# Mutating a minibinder against an Escherichia AraC family regulator

The target is an AraC family transcriptional regulator from Escherichia, or possibly one domain of it.

Target sequence: MTKTQAKLLIYKANKFMQKLDGIDSFSITLLYDNSSLMRKEFHQTHNIDCLNDRLFLPHPVNINLLISQIVTLSGTAECFRCWLIYEGKVKIVINGNNFTSFAQSIFREQGTYDLTLFFDITRRVIVVCDNEYDIDIYTTTY

Starting binder sequence: MRLEDLSSDELLELIREFIAEGGDRSDPRFVAAASFLLFRQSPEFVARFQRVKERMSRNGDTISAAFKIERIYRRFKK

Predicted starting complex, target first:
Amino acid sequence: MTKTQAKLLIYKANKFMQKLDGIDSFSITLLYDNSSLMRKEFHQTHNIDCLNDRLFLPHPVNINLLISQIVTLSGTAECFRCWLIYEGKVKIVINGNNFTSFAQSIFREQGTYDLTLFFDITRRVIVVCDNEYDIDIYTTTY
Amino acid sequence: MRLEDLSSDELLELIREFIAEGGDRSDPRFVAAASFLLFRQSPEFVARFQRVKERMSRNGDTISAAFKIERIYRRFKK
């Protein structure tokens, strides 16, 4: 990835985050080398056959139910800290005061329910997959 | 080893890893691996795979895309 591509990606990540609600602060780290991520551990645990805690929600989605399931599975509080990987190359660490508002806003701005969140306090990762007919929610402890 | 010699399971794993890592989907190696996999699969798989690719350009999460591709493969593989 070039320096110009990196600057554009950081700019996009910043613009995306500025549109979200329920956030106190966020930090953006460009991932020059993927070895510094939890991705190696997540990659080793992403085998669908090993994930026993998947849930299915049919479309059209009840957004309140979806967020409730994310809260239950992650163990997050209203005041939360999580991180995500933006476009596979940028780590965004998020501190917020209203997880429900944050989740509603992220789904609004994305236009889909696709979302992966890492919760270091509870050591849980939640993967939400927005499929054609339903939503899958996968979770594991890391 | 040549991509054409890989099984569908092996091709899928390469594609999932590439997508999860945020690889450039115009990369010739990805295009070739996807082409070999898609050639072997049903029209239903091909259509669903294409939809996952299109939606990736509209959101920042690559991990969910990798999971969706595996689910589609498990349901529709030949």
């Amino acid at each position: 990835m070039t320096k110009t591509q990196a600057k554009l990606l950081i700019y996009k990540a910043n613009k995306f985050m500025q549109k979200l609600d329920g956030i106190d602060s966020f930090s953006i780290t460009l991932l020059y080398d993927n070895s510094s991520l939890m991705r190696k551990e997540f990659h080793q645990t992403h085998n669908i056959d090993c994930l026993n805690d998947r849930l299915f929600l049919p479309h059209p989605v009840n957004i309140n139910l979806l967020i409730s399931q994310i809260v239950t599975l992650s163990g997050t509080a209203e005041c939360f800290r999580c991180w995500l990987i933006y476009e596979g190359k940028v780590k965004i660490v998020i501190n917020g005061n209203n997880f429900t508002s944050f989740a509603q806003s992220i789904f609004r701005e994305q236009g889909t329910y696709d979302l992966t969140l890492f919760f270091d306090i509870t050591r849980r990762v939640i993967v939400v997959c927005d499929n054609e007919y339903d939503i899958d929610i996968y979770t594991t402890t890391y | 080893m040549r991509l054409e010699d890989l099984s569908s399971d092996e091709l899928l794993e390469l594609i999932r890893e590439f997508i999860a890592e945020g690889g450039d989907r115009s990369d010739p190696r990805f295009v070739a691996a996807a082409s070999f996999l898609l050639f072997r699969q049903s029209p239903e798989f091909v259509a669903r795979f294409q939809r996952v690719k299109e939606r990736m350009s509209r959101n920042g999460d690559t991990i969910s895309a990798a999971f969706k591709i595996e689910r589609i493969y498990r349901r529709f593989k030949k």

All structures and binding effects described here come from computation, and none has been measured.

## Contacts from helices 1 and 4

The starting binder is the current lead. Its Glu17, in helix 1, rests against target His43, and its Arg74, in helix 4, forms a salt bridge with target Asp49. What does E17N + R74Y do?

Prediction: Binding is reduced. Neither new side chain keeps a steady contact, and the binder shifts, losing its backbone hydrogen bond from Gly60 to target Glu87. The missing salt bridge may contribute, but the two mutations cannot be separated.

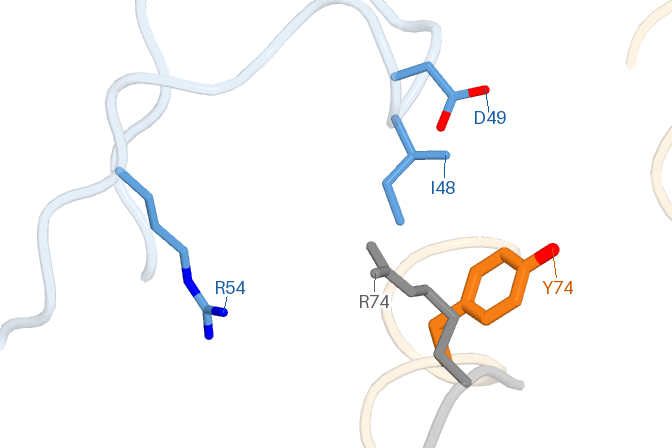
R74Y near target Ile48, Asp49 and Arg54, with the old side chain gray, the new one orange and target residues blue. Only one of the repeated predictions is pictured each time, with dashes for its possible hydrogen bonds; the discussion ignores those that don't recur across predictions.

Binder Gly22, in a loop, hydrogen-bonds through its backbone to target Lys89, while Ile63 in helix 4 nestles against target Thr116, Phe118 and Val127. How does G22Y + I63F fare?

Prediction: Binding is greatly reduced, and the model cannot place this candidate reliably. Either aromatic ring could be too bulky for its site.

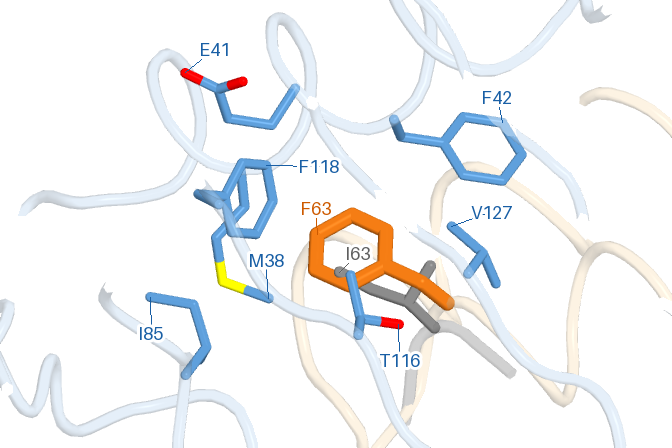
I63F among target Phe42, Thr116, Phe118 and Val127.

## Helix 3 and the acidic loop

Arg58, in binder helix 3, only grazes target Gln110. What follows from R58I?

Prediction: Binding is essentially unchanged. Isoleucine grazes the same residue, suggesting that this peripheral site needs no charge. The current lead stays.

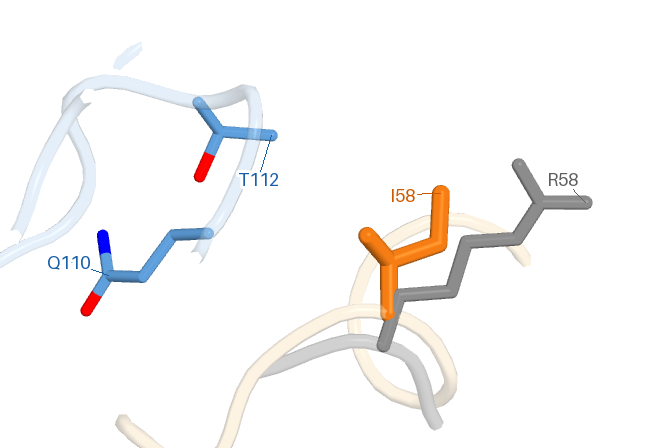
R58I beside target Gln110 and Thr112.

Ala47, in the same binder helix, has no lasting contact with the target. What is the effect of A47R?

Prediction: Binding is improved, and this candidate becomes the current lead. Arg47 forms a salt bridge with target Glu132, probably because its long, positive side chain spans a gap that alanine cannot. Binder Glu21 also pairs with target Arg39.

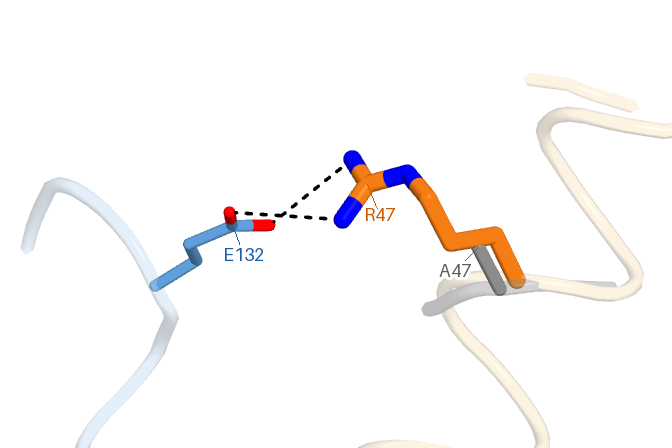
A47R beside target Glu132.

Binder Arg55, further along helix 3, forms a salt bridge with target Asp130. How does R55S compare?

Prediction: Binding stays about the same, and the mutation is not kept. Serine makes no steady contact, so the bridge appears dispensable. Water competes for exposed charges, which can leave such pairs worth little.

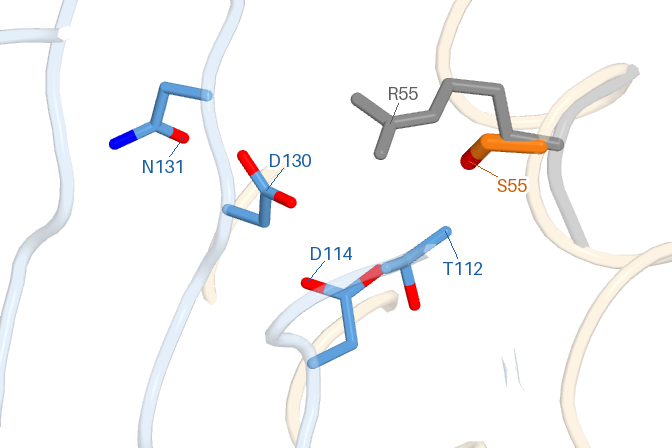
R55S near target Asp114, Asp130 and Asn131.

## The hydrophobic patch and its surroundings

Binder Ile63 lies against target Thr116, Phe118 and Val127. What happens with I63H alone?

Prediction: This mutation is predicted to diminish binding. Histidine touches target Phe42 and Thr116 but loses Phe118 and Val127. A flat, polar ring probably fits this greasy patch less well than a branched hydrocarbon.

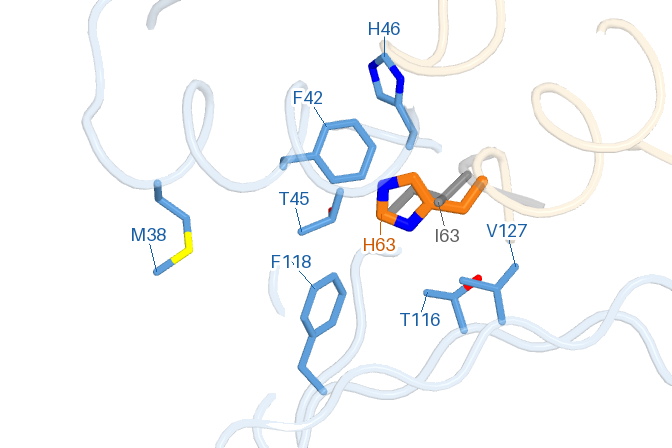
I63H among target Phe42, Thr116, Phe118 and Val127.

In the current lead, Glu17 brushes target Arg39, and Asn59, at the end of helix 3, hydrogen-bonds to target Asp114. What does E17A + N59I do?

Prediction: Binding falls sharply. Ala17 makes no stable contact. Ile59 lies against target Phe16, Leu84 and Gln110, with a backbone hydrogen bond to Gln110, while binder Thr62 leaves target Glu87. The isoleucine may distort the neighboring binder loop, though E17A could share the blame.

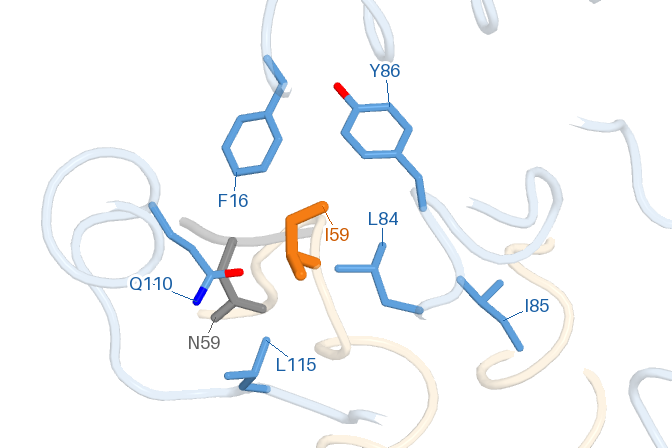
N59I near target Phe16, Leu84 and Gln110, with the old binder superimposed on the new pose.

Ala20, in binder helix 1, makes no persistent target contact. How does A20L fare?

Prediction: The mutation is predicted to boost binding and joins the current lead. Leu20 only skims target Gly88, which hardly explains the gain. A small adjustment of the whole interface may help: binder Phe67 gains contact with target Leu51, and binder Glu70 with target Ile48.

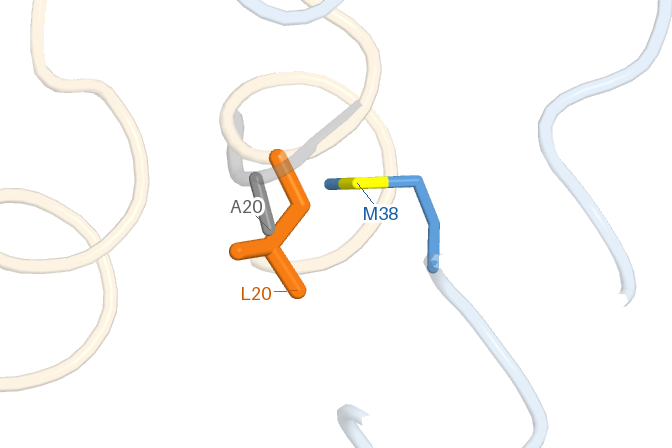
A20L near target Met38.

Asp61, in the binder loop before helix 4, sits against target Leu115 and Thr116 and hydrogen-bonds to both the backbone and side chain of Thr116. What follows from D61S?

Prediction: Binding is reduced. Serine merely brushes target Asp114, and the backbone bond between binder Gly60 and target Glu87 disappears. Binder Ser64 gains hydrogen bonds to the target backbone, evidently without compensating. Aspartate's carboxylate probably anchors this loop to the target strand.

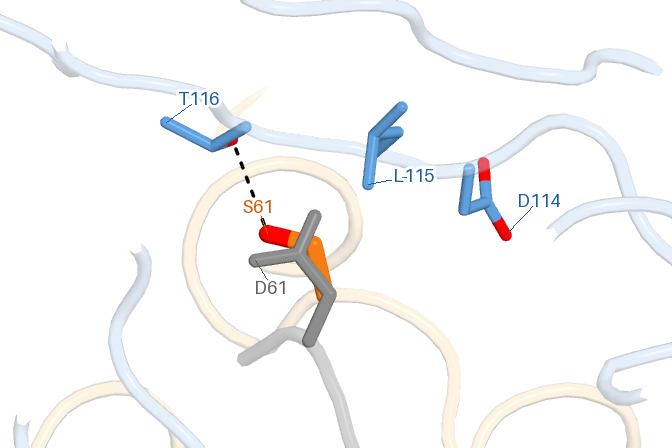
D61S beside target Asp114, Leu115 and Thr116.

## The charged rim and the connecting loops

Binder Arg47 pairs with target Glu132, and binder Arg58 now leans on target Thr112. What is the effect of R47Y + R58F?

Prediction: The pair is predicted to diminish binding. Tyr47 hydrogen-bonds to Glu132, and Phe58 moves against target Gln110. Trading a salt bridge for a neutral bond is a plausible cause, consistent with the earlier gain from A47R, but R58F may also contribute.

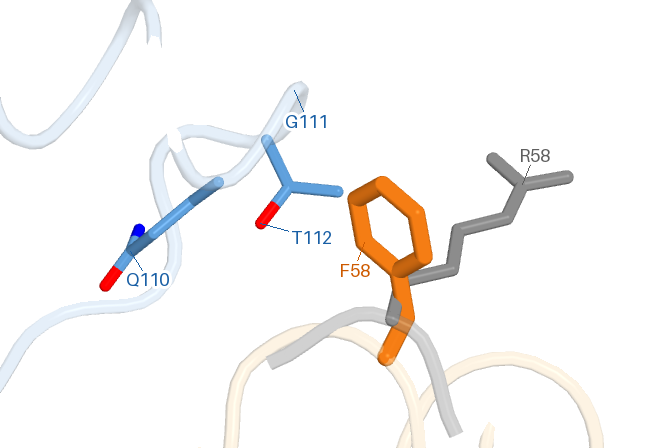
R58F near target Gln110, Gly111 and Thr112.

Arg71, in binder helix 4, touches target Ile48 and forms a salt bridge with target Asp136. How does R71W compare?

Prediction: Binding is severely reduced, with no trustworthy placement of the binder. Tryptophan removes the positive charge and brings a rigid, bulky ring to an acidic site, and either could be responsible.

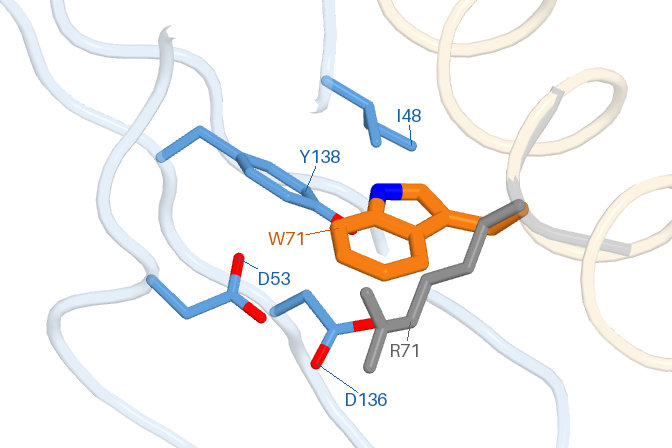
R71W near target Ile48, Asp136 and Tyr138, with the candidate superimposed on the earlier design's pose.

Binder Gly22 now lightly touches target Glu87, Gly88 and Lys89, while binder Asp61 hydrogen-bonds to target Thr116. What does G22Q + D61F do?

Prediction: Binding is greatly reduced. Gln22 rests on Gly88, Phe61 finds no steady partner, and binder Glu21 loses its backbone bond to Lys89. Losing the aspartate anchor fits the D61S result, although replacing the flexible glycine may add to the cost.

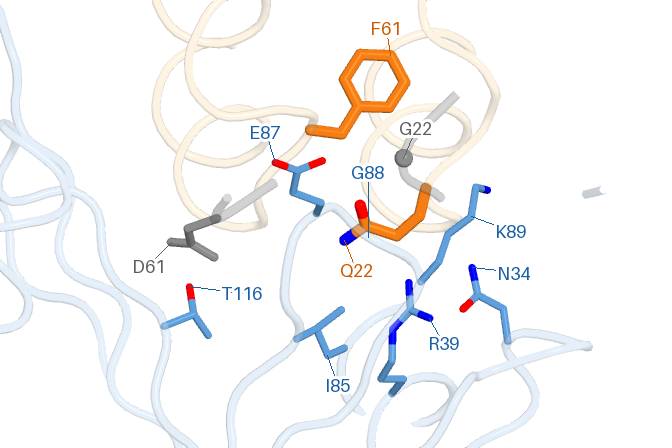
G22Q + D61F with target Glu87, Gly88, Lys89 and Thr116.

Binder Asn59 now touches target Gln110 and hydrogen-bonds to target Thr112, and Glu70 in helix 4 lies against target Ile48. What happens with N59S + E70A?

Prediction: Binding is improved, and both mutations enter the current lead. Ser59 retains only the Gln110 contact, Ala70 has no steady contact, and binder Arg71 regains a salt bridge with target Asp134. Removing a negative charge near an acidic surface may help, as may a smaller residue at position 59, but neither mutation is tested alone.

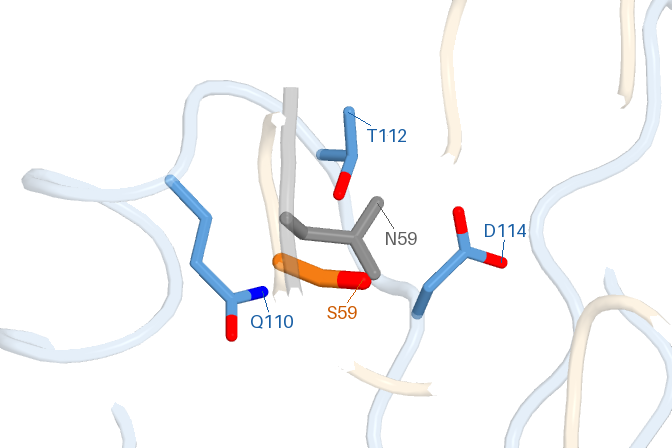
N59S near target Gln110, Thr112 and Asp114.

## Along helix 4 and across to helix 1

Ser64, in binder helix 4, sits against target Cys129. What follows from S64A?

Prediction: Binding is effectively unchanged, so serine stays. Alanine touches target Asp114 instead. The hydroxyl appears unnecessary, with either small side chain fitting here.

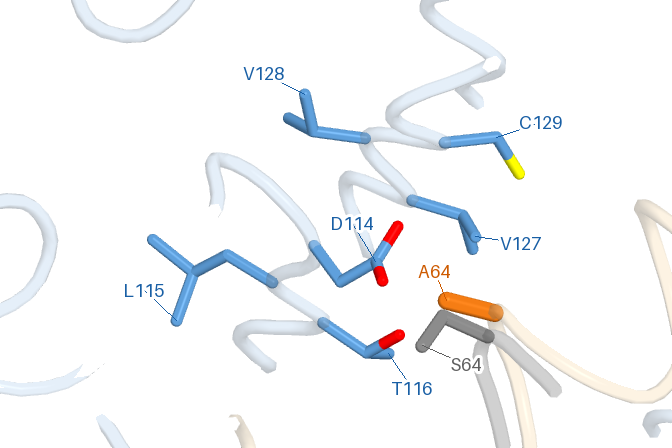
S64A near target Asp114, Val128 and Cys129.

Binder Arg71 now forms salt bridges with target Asp134 and Asp136. How does R71K fare?

Prediction: Binding holds about level, and arginine is retained. Lysine preserves both bridges, though it approaches the like charge of target Arg54. Together with R71W, this suggests that a flexible, positive side chain matters more than arginine's particular shape.

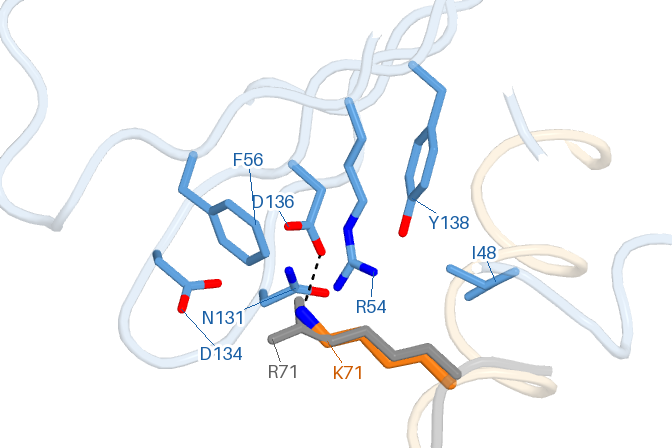
R71K near target Arg54, Asp134 and Asp136.

Glu21, in binder helix 1, hydrogen-bonds through its backbone to target Lys89. What is the effect of E21V?

Prediction: Binding is much the same, and the current lead stands. Valine keeps the bond, probably because a backbone interaction depends little on the attached side chain.

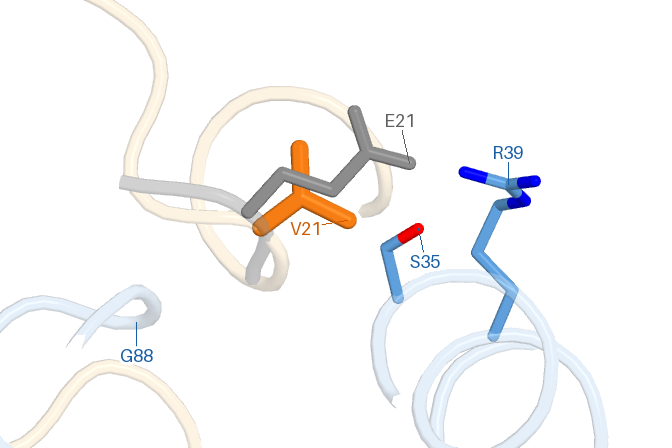
E21V near target Ser35, Arg39 and Gly88.

## What this target wants from a binder

The best design carries A20L + A47R + N59S + E70A. Its predicted binding is greatly improved over the start, and its interface is modelled with confidence.

Final binder sequence: MRLEDLSSDELLELIREFILEGGDRSDPRFVAAASFLLFRQSPEFVRRFQRVKERMSRSGDTISAAFKIARIYRRFKK

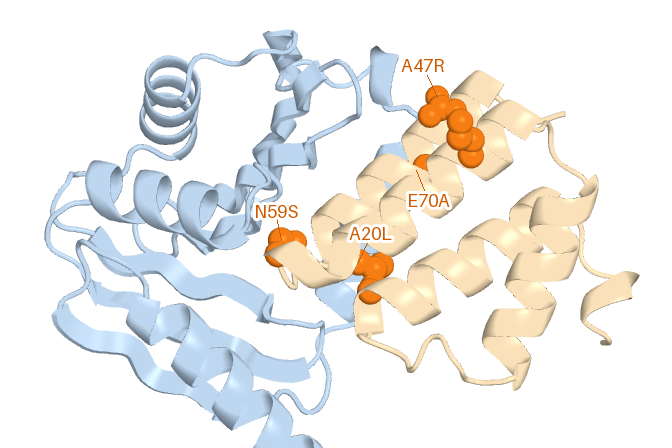
The whole final complex, with the target pale blue, the binder pale orange and side chains that differ from the start as orange spheres.

The predictions favor an interface built around binder helix 4 and the loop before it. Asp61 supplies a carboxylate for hydrogen bonds to target Leu115 and Thr116, and Ile63 brings a branched hydrophobic side chain to target Phe118 and Val127. Binder Phe67, against target Val127, Cys129 and Tyr138, and binder Lys68, paired with target Asp114, also sit in this core, though neither is mutated here.

Around the core, the predictions favor positive charge: arginine at binder position 47 for target Glu132, and arginine or lysine at 71 for target Asp134 and Asp136. Leucine is preferred to alanine at binder position 20, where it ends up against target Phe42. Ser59 and Ala70 are favored as a pair. Binder positions 21, 55, 58 and 64 each tolerate the single substitution tried.

The predictions argue against replacing Asp61, putting histidine at 63 or putting tryptophan at 71. Larger residues at 22, phenylalanine at 63 and isoleucine at 59 also warrant caution, although each is tested only alongside another mutation.